The target was a polyketide cyclase from Comamonadaceae, or possibly just one domain of it. Its binding site combined a largely hydrophobic helical surface with neighbouring loops and strands. No structure or affinity here was measured; the poses and outcomes are all computed predictions.

Target sequence: MYLLASTSVVIELPRVRVFDYVTNLTNFAQWFPAVVEVTSRDNVAPATVGKQYDEIFLMPLRGRRSVGIRVIEVDPPWRIVTEGALALLRPRMEIQFQDAGLNTCKVQWRMLSRNSAPMARWTVLPLARQLMQKRADAAMRRLKKILESGQASGSRALLM

Starting minibinder, 83 residues: DFFSFSFSGGGSSRENAREVLRLILRVRRIIERHPEKRDDPRYLRLLAAFLSEFLEIYERNDFSEESVRRLERLLDAIIARVQ

Backbone model:
Amino acid sequence: MYLLASTSVVIELPRVRVFDYVTNLTNFAQWFPAVVEVTSRDNVAPATVGKQYDEIFLMPLRGRRSVGIRVIEVDPPWRIVTEGALALLRPRMEIQFQDAGLNTCKVQWRMLSRNSAPMARWTVLPLARQLMQKRADAAMRRLKKILESGQASGSRALLM
Amino acid sequence: DFFSFSFSGGGSSRENAREVLRLILRVRRIIERHPEKRDDPRYLRLLAAFLSEFLEIYERNDFSEESVRRLERLLDAIIARVQ
């Protein structure tokens, strides 16, 4: 596999709370840049092997595009792996959750391509890596902000 | 690999797929030559547009002259951004 991004963040929230929010992929658009929405394709519960989603993202110049996502592995409340049905990139997202002290969780996030072809490694995958790492870093900052704001402020207008 | 999947069409489609490959390789070289641009938001948006356009062309197997022209325009914008 080809590594597209690797990043981590420390969130001042118990691991189980972070796991529940993150592994419900209908929340993904709230924290991952360029994703418009993710909707459930089936009646399977979140954080369950075999669960399927439709991810909708914006393509510049072409509008909205849907990509299927499948949950491949889950070890609650420690780990989830998903795979996307995008023909060339064949994305695999791996997320691990660790305690980082009382009421504090470390999230380790990785995106990989399951495309092992040499031609892809020399052409499209380096371009995808350049873009994905930047998005991943921004996603981790956004995730921390959302989860800690909902925990810290108790905003009267929002309960995020 | 990439060429094999892209060549279901006639001769002009094969030539266009080769041109798309050359355009991707030029973008890769620009990335390698301009590490100082890695945090430039406008540059990153242009790269994202280029990648998104290529992924759509690949997914639809739409290696038309119009597709090549769209990628060439994006490449020109990327070149202008790093000058």
């Amino acid at each position: 596999m080809y590594l597209l991004a690797s990043t981590s963040v420390v969130i001042e929230l118990p691991r189980v709370r972070v796991f529940d929010y993150v592994t419900n992929l209908t929340n993904f658009a709230q924290w991952f840049p360029a994703v418009v929405e993710v909707t459930s394709r089936d009646n399977v519960a979140p954080a369950t092997v075999g669960k399927q989603y439709d991810e909708i993202f914006l393509m510049p110049l072409r509008g909205r595009r849907s990509v299927g996502i499948r949950v491949i592995e889950v070890d609650p409340p420690w780990r989830i792996v998903t795979e996307g049905a995008l023909a060339l990139l064949r994305p695999r997202m791996e997320i691990q959750f660790q305690d980082a002290g009382l009421n504090t969780c470390k999230v380790q996030w990785r995106m990989l391509s399951r495309n092992s072809a040499p031609m892809a490694r020399w052409t499209v995958l380096p371009l995808a890596r350049q873009l994905m790492q930047k998005r991943a870093d921004a996603a981790m900052r956004r995730l921390k902000k959302i989860l800690e704001s909902g925990q810290a402020s108790g905003s009267r207008a929002l309960l995020m | 690999d990439f060429f094999s999947f892209s060549f279901s069409g006639g001769g002009s489609s094969r030539e266009n797929a080769r041109e798309v490959l050359r355009l991707i390789l030029r973008v890769r070289r620009i990335i390698e030559r301009h590490p100082e641009k890695r945090d430039d938001p406008r540059y990153l948006r242009l790269l994202a547009a280029f990648l998104s356009e290529f992924l759509e062309i690949y997914e639809r197997n739409d290696f038309s002259e119009e597709s090549v022209r769209r990628l060439e325009r994006l490449l020109d914008a990327i070149i202008a951004r790093v000058q």

At the start, the binder's first helix lay along the target's Trp122, Thr123 and Leu127. Its second helix ran from the target's Leu131 toward Leu88 and Leu89, passing Met59, Arg62 and Arg65, while its third touched the target's Leu61. A script chose the edits, all of them in the binder. Each mutant was built from and compared with the best design so far, which I'll call the reference.

The first mutant combined R28M and R70Q, and the predicted verdict was neutral. In the first helix, the binder's Arg28 had hydrogen-bonded to the backbone of the target's Trp122, whereas methionine packed against Pro126 and Leu127. In the third helix, Gln70 removed a positive charge near the target's Arg62 and only grazed Leu61. The new packing and reduced repulsion may have offset the lost bond. The reference stayed unchanged.

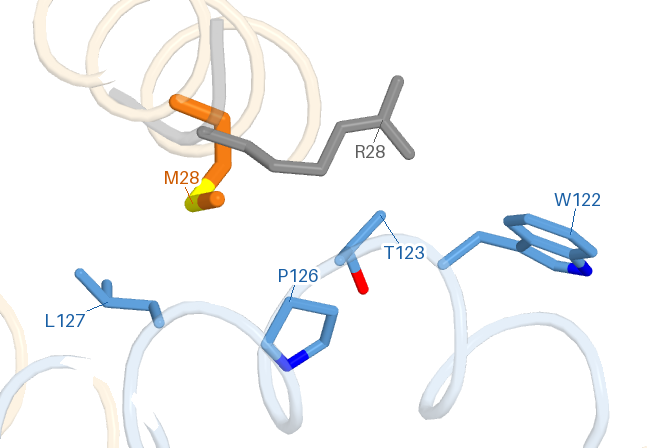
R28M near the target's Trp122, Pro126 and Leu127, with the old side chain gray, the new one orange and target residues blue. Here and below, any dashes link polar atoms that lie close in one sampled model; the discussion ignores those that don't recur across predictions.

With I24M and L55V, affinity probably rose above the reference. The binder's Ile24 had rested on the target's Thr123, but the longer, flexible methionine also reached Val124 and Leu127. In the second helix, Val55 gave up the target's Leu88 and kept Leu89, while the binder's nearby Glu59 gained packing on Leu86 and Ala87 and a hydrogen bond to the Ala87 backbone. Either change could have helped, and both edits were carried forward.

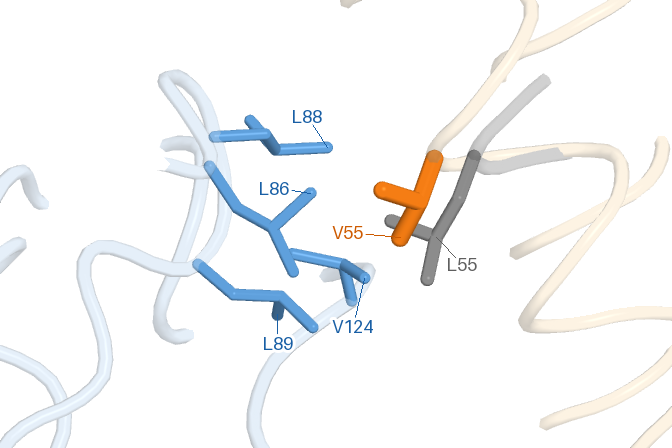
L55V beside the target's Leu86, Leu88, Leu89 and Val124.

V55R and E56L probably impaired binding severely. Where the binder's Val55 had met the target's Leu89, arginine lay against Leu86 and Leu88 and brought a positive charge close to Arg65. Next door, Leu56 still packed on the target's Met59 and Arg62 but could not replace the glutamate's salt bridge to Arg65. Together the edits swapped attraction for repulsion, a plausible cause of the loss, and both were dropped.

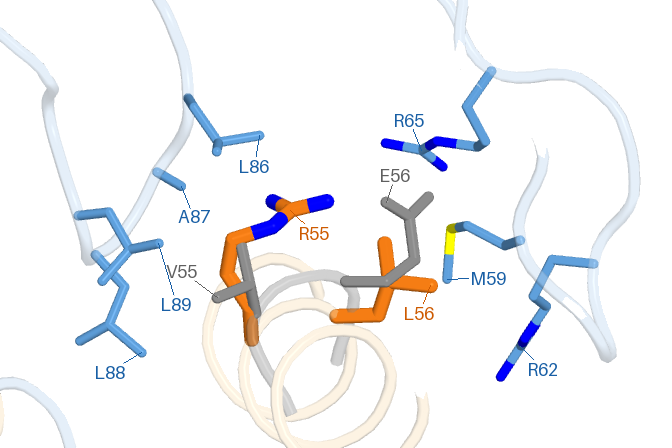
V55R and E56L among the target's Met59, Arg62, Arg65, Leu86 and Leu88.

The next mutant carried F5I and E59D and was predicted to bind neither more strongly nor more weakly. Position 5, in the binder's opening loop, had no steady target contact with either side chain. The shorter Asp59 kept the glutamate's contacts with the target's Leu86 and Ala87 and added a hydrogen bond to the Leu88 backbone. That bond brought no evident benefit here, and neither edit was kept.

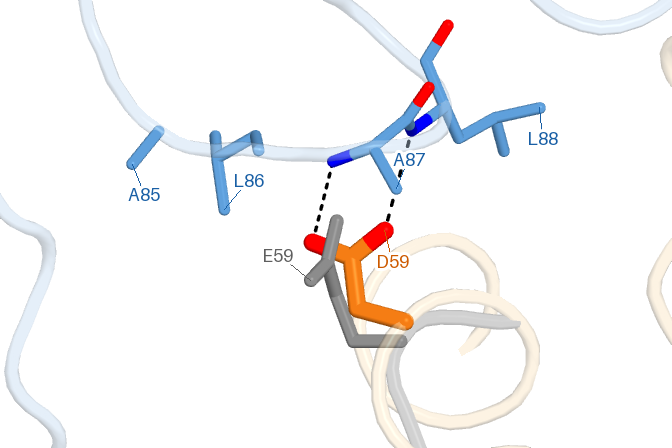
E59D against the target's Leu86, Ala87 and Leu88.

Under I31Q and E59D, modelled affinity went up. The binder's Ile31, in the first helix, had only brushed the target's Leu127 and Gln130. Glutamine packed against both and hydrogen-bonded to Gln130, as an amide can and a hydrocarbon cannot. Asp59 again bonded to the backbone of the target's Ala87 and Leu88. Since E59D had appeared in a neutral mutant, Gln31 looked the likelier contributor, though it was never tested alone. This mutant became the reference.

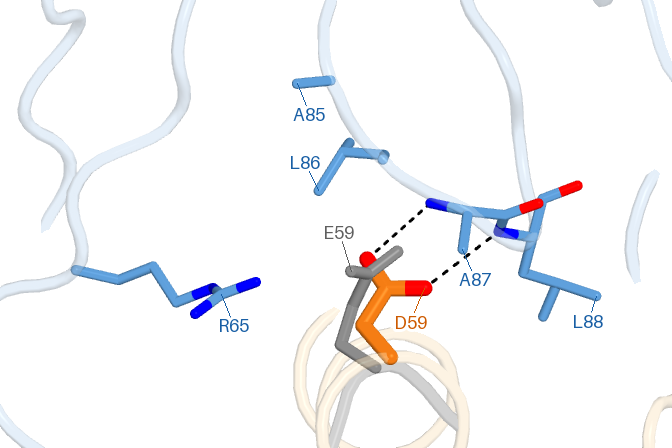
E59D with the target's Arg65 and the loop from Ala85 to Leu88.

For R28V with D62W, the computed verdict was a large loss. The binder's Arg28 had been bonding to the backbone of the target's Trp122 and Thr123 and packing on Thr123 and Pro126, but valine reached only Thr123. The binder's loop residue Asp62 had formed a salt bridge with the target's Arg62, which tryptophan merely leaned against. The pose shifted, perhaps because two polar anchors went at once, and the edits were discarded.

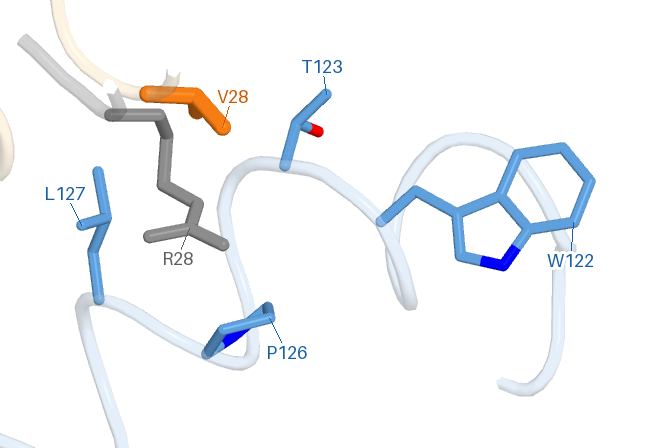
R28V facing the target's Trp122, Thr123, Pro126 and Leu127.

The affinity of the L25I and N61L mutant probably stayed level with the reference. Leucine and isoleucine at binder position 25 both just skimmed the target's Thr123, and loop position 61 made no steady contact before or after. Both seemed peripheral to the interface, and the reference stood.

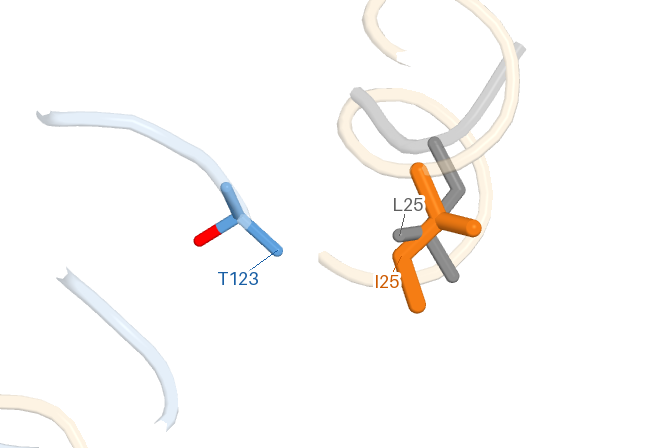
L25I next to the target's Thr123.

A49Y and R60Y probably made no difference to binding. In the binder's second helix, Tyr49 sat on the target's Pro60 as alanine had, and Tyr60, like the arginine before it, hardly reached the target's Arg65. The rings apparently had room but found no new partners, and neither was retained.

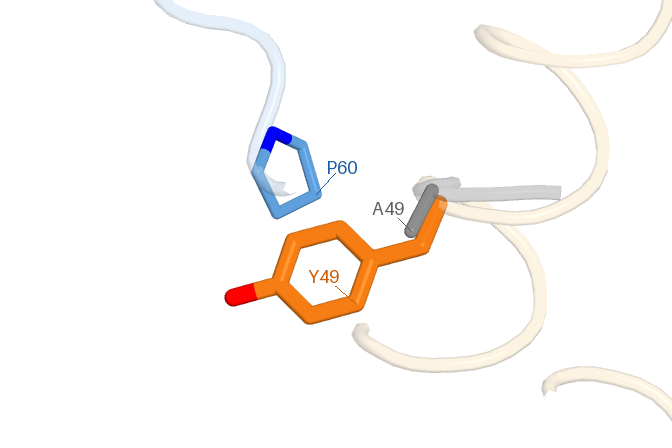
A49Y beside the target's Pro60.

The mutant with Q31W and D59W was predicted to be a far weaker binder. The binder's Gln31 had been hydrogen-bonded to the target's Gln130, and its Asp59 to the backbone of Ala87 and Leu88. With the tryptophans, no reliable pose emerged, so their contacts could not be read. Bulky rings may have been unable to stand in for those compact polar groups. Both edits were dropped.

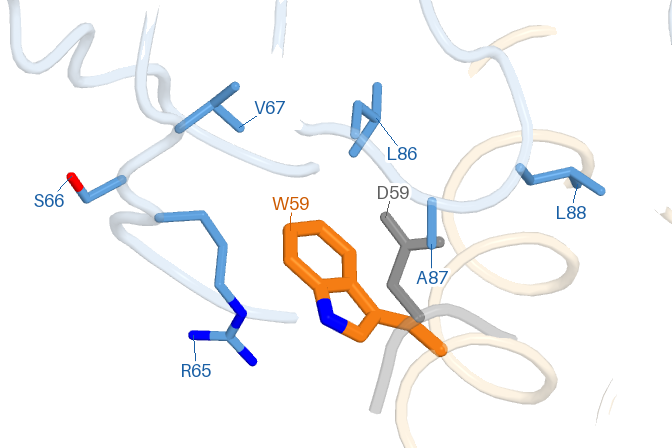
D59W with the target's Arg65, Leu86, Ala87 and Leu88.

Under F2Y and A48L, expected affinity went down. Phe2, in the binder's opening loop, had nestled against the target's Leu88, Met119 and Ala120, while tyrosine kept only Leu88. Its hydroxyl may have suited that nonpolar patch poorly. In the second helix, Leu48 met the target's Leu131 just as alanine had, adding bulk without another partner. The reference was retained.

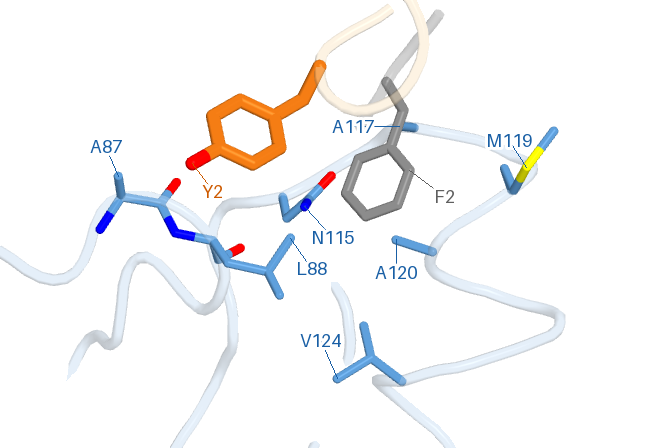
F2Y near the target's Leu88, Met119 and Ala120.

F2L with E53P drew a predicted verdict of heavy loss. The binder's Leu2 scarcely touched the target's Met119 and lost the phenylalanine's other contacts. Its Glu53 had packed on the target's Met59 and formed a salt bridge with Arg62, but proline made no steady contact. Proline also lacks a backbone amide hydrogen and may have distorted the second helix, where Ala49 and Ser52 lost their target contacts too. Neither edit survived.

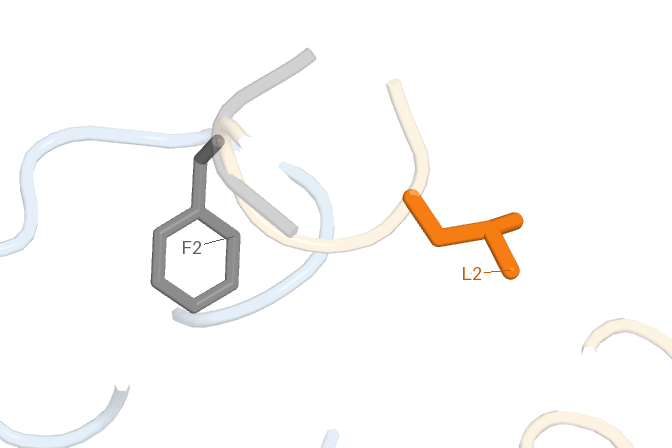
F2L with the old binder laid onto the new pose, and no target residue near enough to be drawn.

With L51I and L74V, affinity probably sank below the reference. The binder's Leu51 had fitted against the target's Leu127, Ala128 and Leu131, and isoleucine lost Ala128. In the third helix, the shorter Val74 almost let go of the target's Leu61. Both replacements branch close to the backbone, which may have cost them reach and helix stability, and both were rejected.

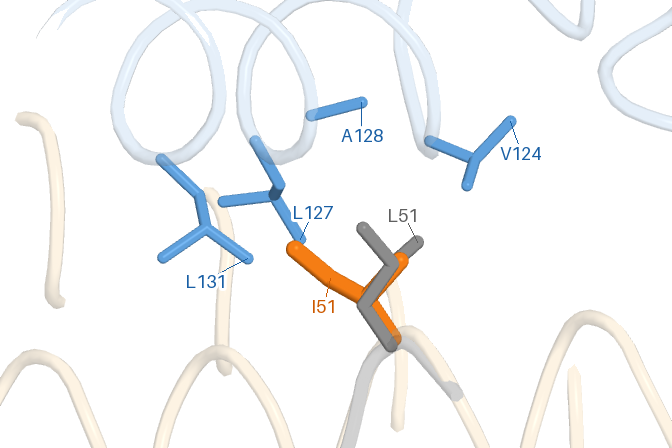
L51I against the target's Val124, Leu127, Ala128 and Leu131.

F3M and R73Q probably left binding unchanged. Methionine at binder position 3 packed on the target's Met119 as phenylalanine had, suggesting that this contact did not need a ring. In the third helix, position 73 remained only just in touch with the target's Leu61. The reference stayed as it was.

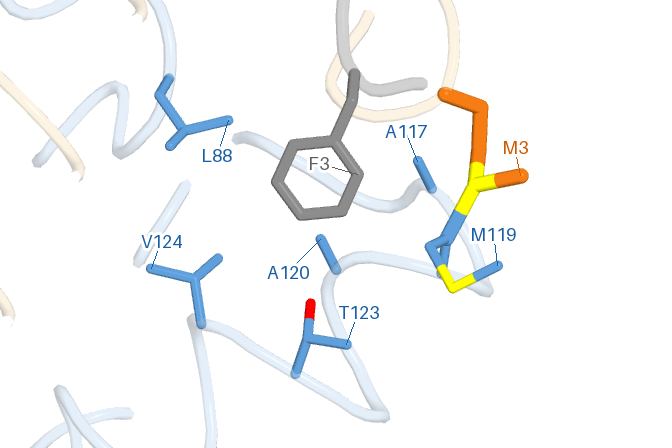
F3M near the target's Leu88, Met119 and Ala120.

The R38Y and V55N mutant came out as the weaker binder in the prediction. In a binder loop, Tyr38 packed on the target's Gln130 and Lys134, which arginine had only grazed. Asn55 kept the target's Leu89 but lost the valine's contact with Leu86, and the binder's Asp59 lost its packing on Leu86 and Ala87. A polar amide among leucines may have cost more than the tyrosine supplied. The pair was set aside.

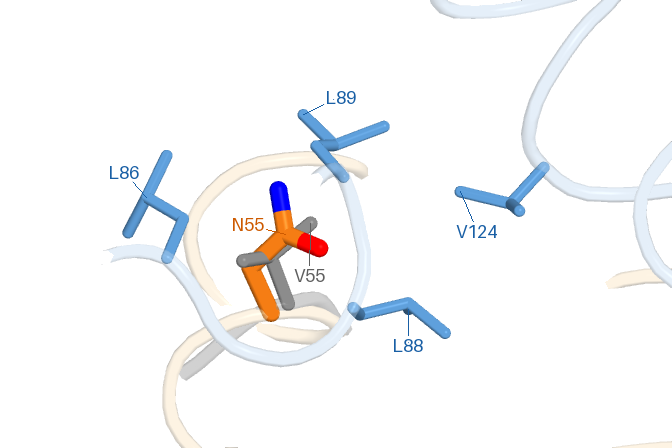
V55N among the target's Leu86, Leu88, Leu89 and Val124.

Under F5I and Y58M, computed affinity went up. Binder position 5 again had no steady target contact, and Met58, in the second helix, packed on the target's Leu88 as tyrosine had. The contacts did not explain the gain. A flexible nonpolar side chain might have fitted the leucine better, but Y58M was not tested alone. Both edits entered the reference.

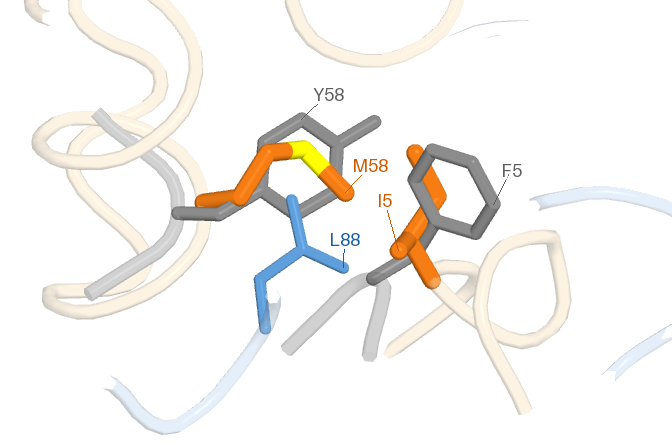
Y58M and F5I, shown with the target's Leu88.

For F2Y with D59E, the modelled verdict was a loss. The binder's Tyr2 touched the target's Ala87 and Leu88 but again gave up Met119. Its Glu59 kept both of the aspartate's backbone hydrogen bonds and added packing on the target's Leu86. With those bonds intact, and F2Y now present in two weaker mutants, tyrosine was the likelier cause. Neither edit was adopted.

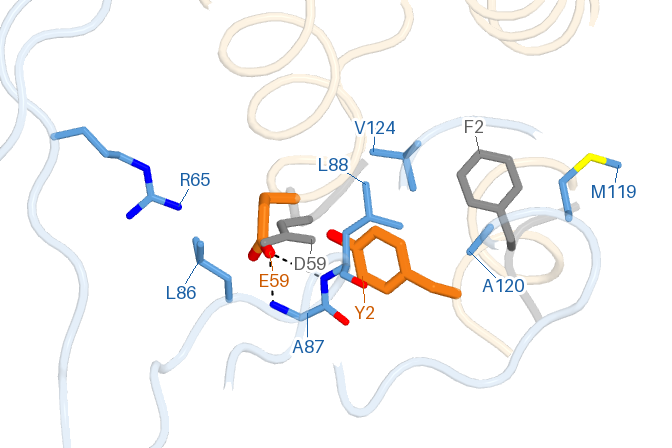
D59E and F2Y with the target's Leu86, Ala87, Leu88 and Met119.

The affinity of the L25I and V27A mutant probably held level with the reference. These first-helix positions made only glancing contact before and after, 25 with the target's Thr123 and 27 with Leu127. There was seemingly little to gain or lose at either, and the reference did not change.

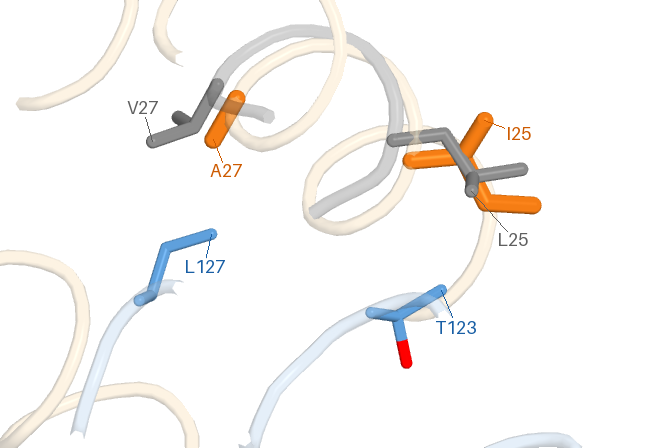
L25I and V27A beside the target's Thr123 and Leu127.

M24F and R70Q probably impaired binding badly. The binder's Phe24 touched the target's Thr123, Val124 and Leu127, just as methionine had. Its Gln70 kept the target's Leu61 but lost both packing and charge repulsion with Arg62. Those contacts did not account for so large a drop. R70Q had been tolerated alongside R28M, so the rigid ring may have fitted poorly at 24, though that remained an inference. Both edits were dropped.

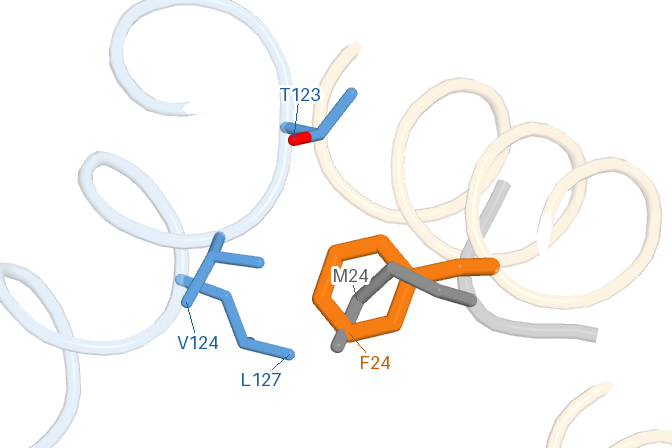
M24F against the target's Thr123, Val124 and Leu127.

The best design overall was the reference carrying F5I, I24M, I31Q, L55V, Y58M and E59D. It was predicted to bind far better than the starting design, with a confidently modelled interface.

Final sequence: DFFSISFSGGGSSRENAREVLRLMLRVRRIQERHPEKRDDPRYLRLLAAFLSEFVEIMDRNDFSEESVRRLERLLDAIIARVQ

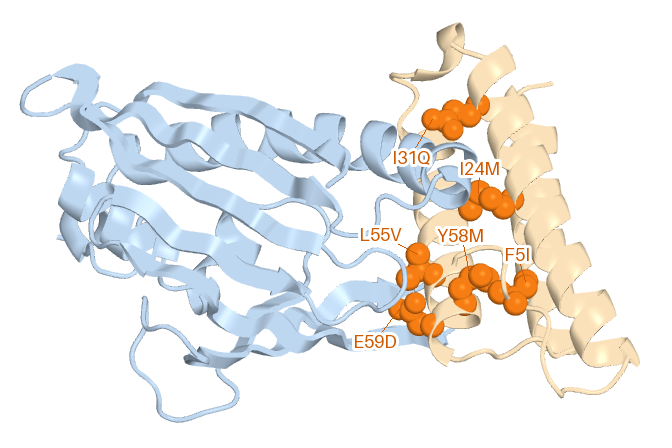
The whole final complex, with the target pale blue, the binder pale orange and side chains that differ from the start as orange spheres.

Bearing in mind that the edits came in pairs, the predictions favored a close nonpolar fit bordered by polar anchors. On the target's helical surface, that meant a flexible methionine at binder position 24, leucines at 44, 47 and 51 along the target's Leu127 and Leu131, and phenylalanine at 2 against Met119. Around the target's Leu88 and Leu89, they favored the binder's Phe54, Val55 and Met58, with Leu74 covering the target's Leu61.

The favored polar groups were a long side chain such as arginine at binder position 28, glutamine at 31 for the target's Gln130, and aspartate at 59 for the backbone of Ala87 and Leu88. Acids at binder positions 39, 53 and 56 faced the target's Lys134, Arg62 and Arg65, respectively, while positions 25, 27, 49, 60, 61 and 73 tolerated the changes tried. The predictions argued against mutants that put charged or polar groups at 55, proline in the second helix, bulky rings at 24, 31 or 59, or tyrosine or leucine at 2, and against those that removed acids facing the target's arginines.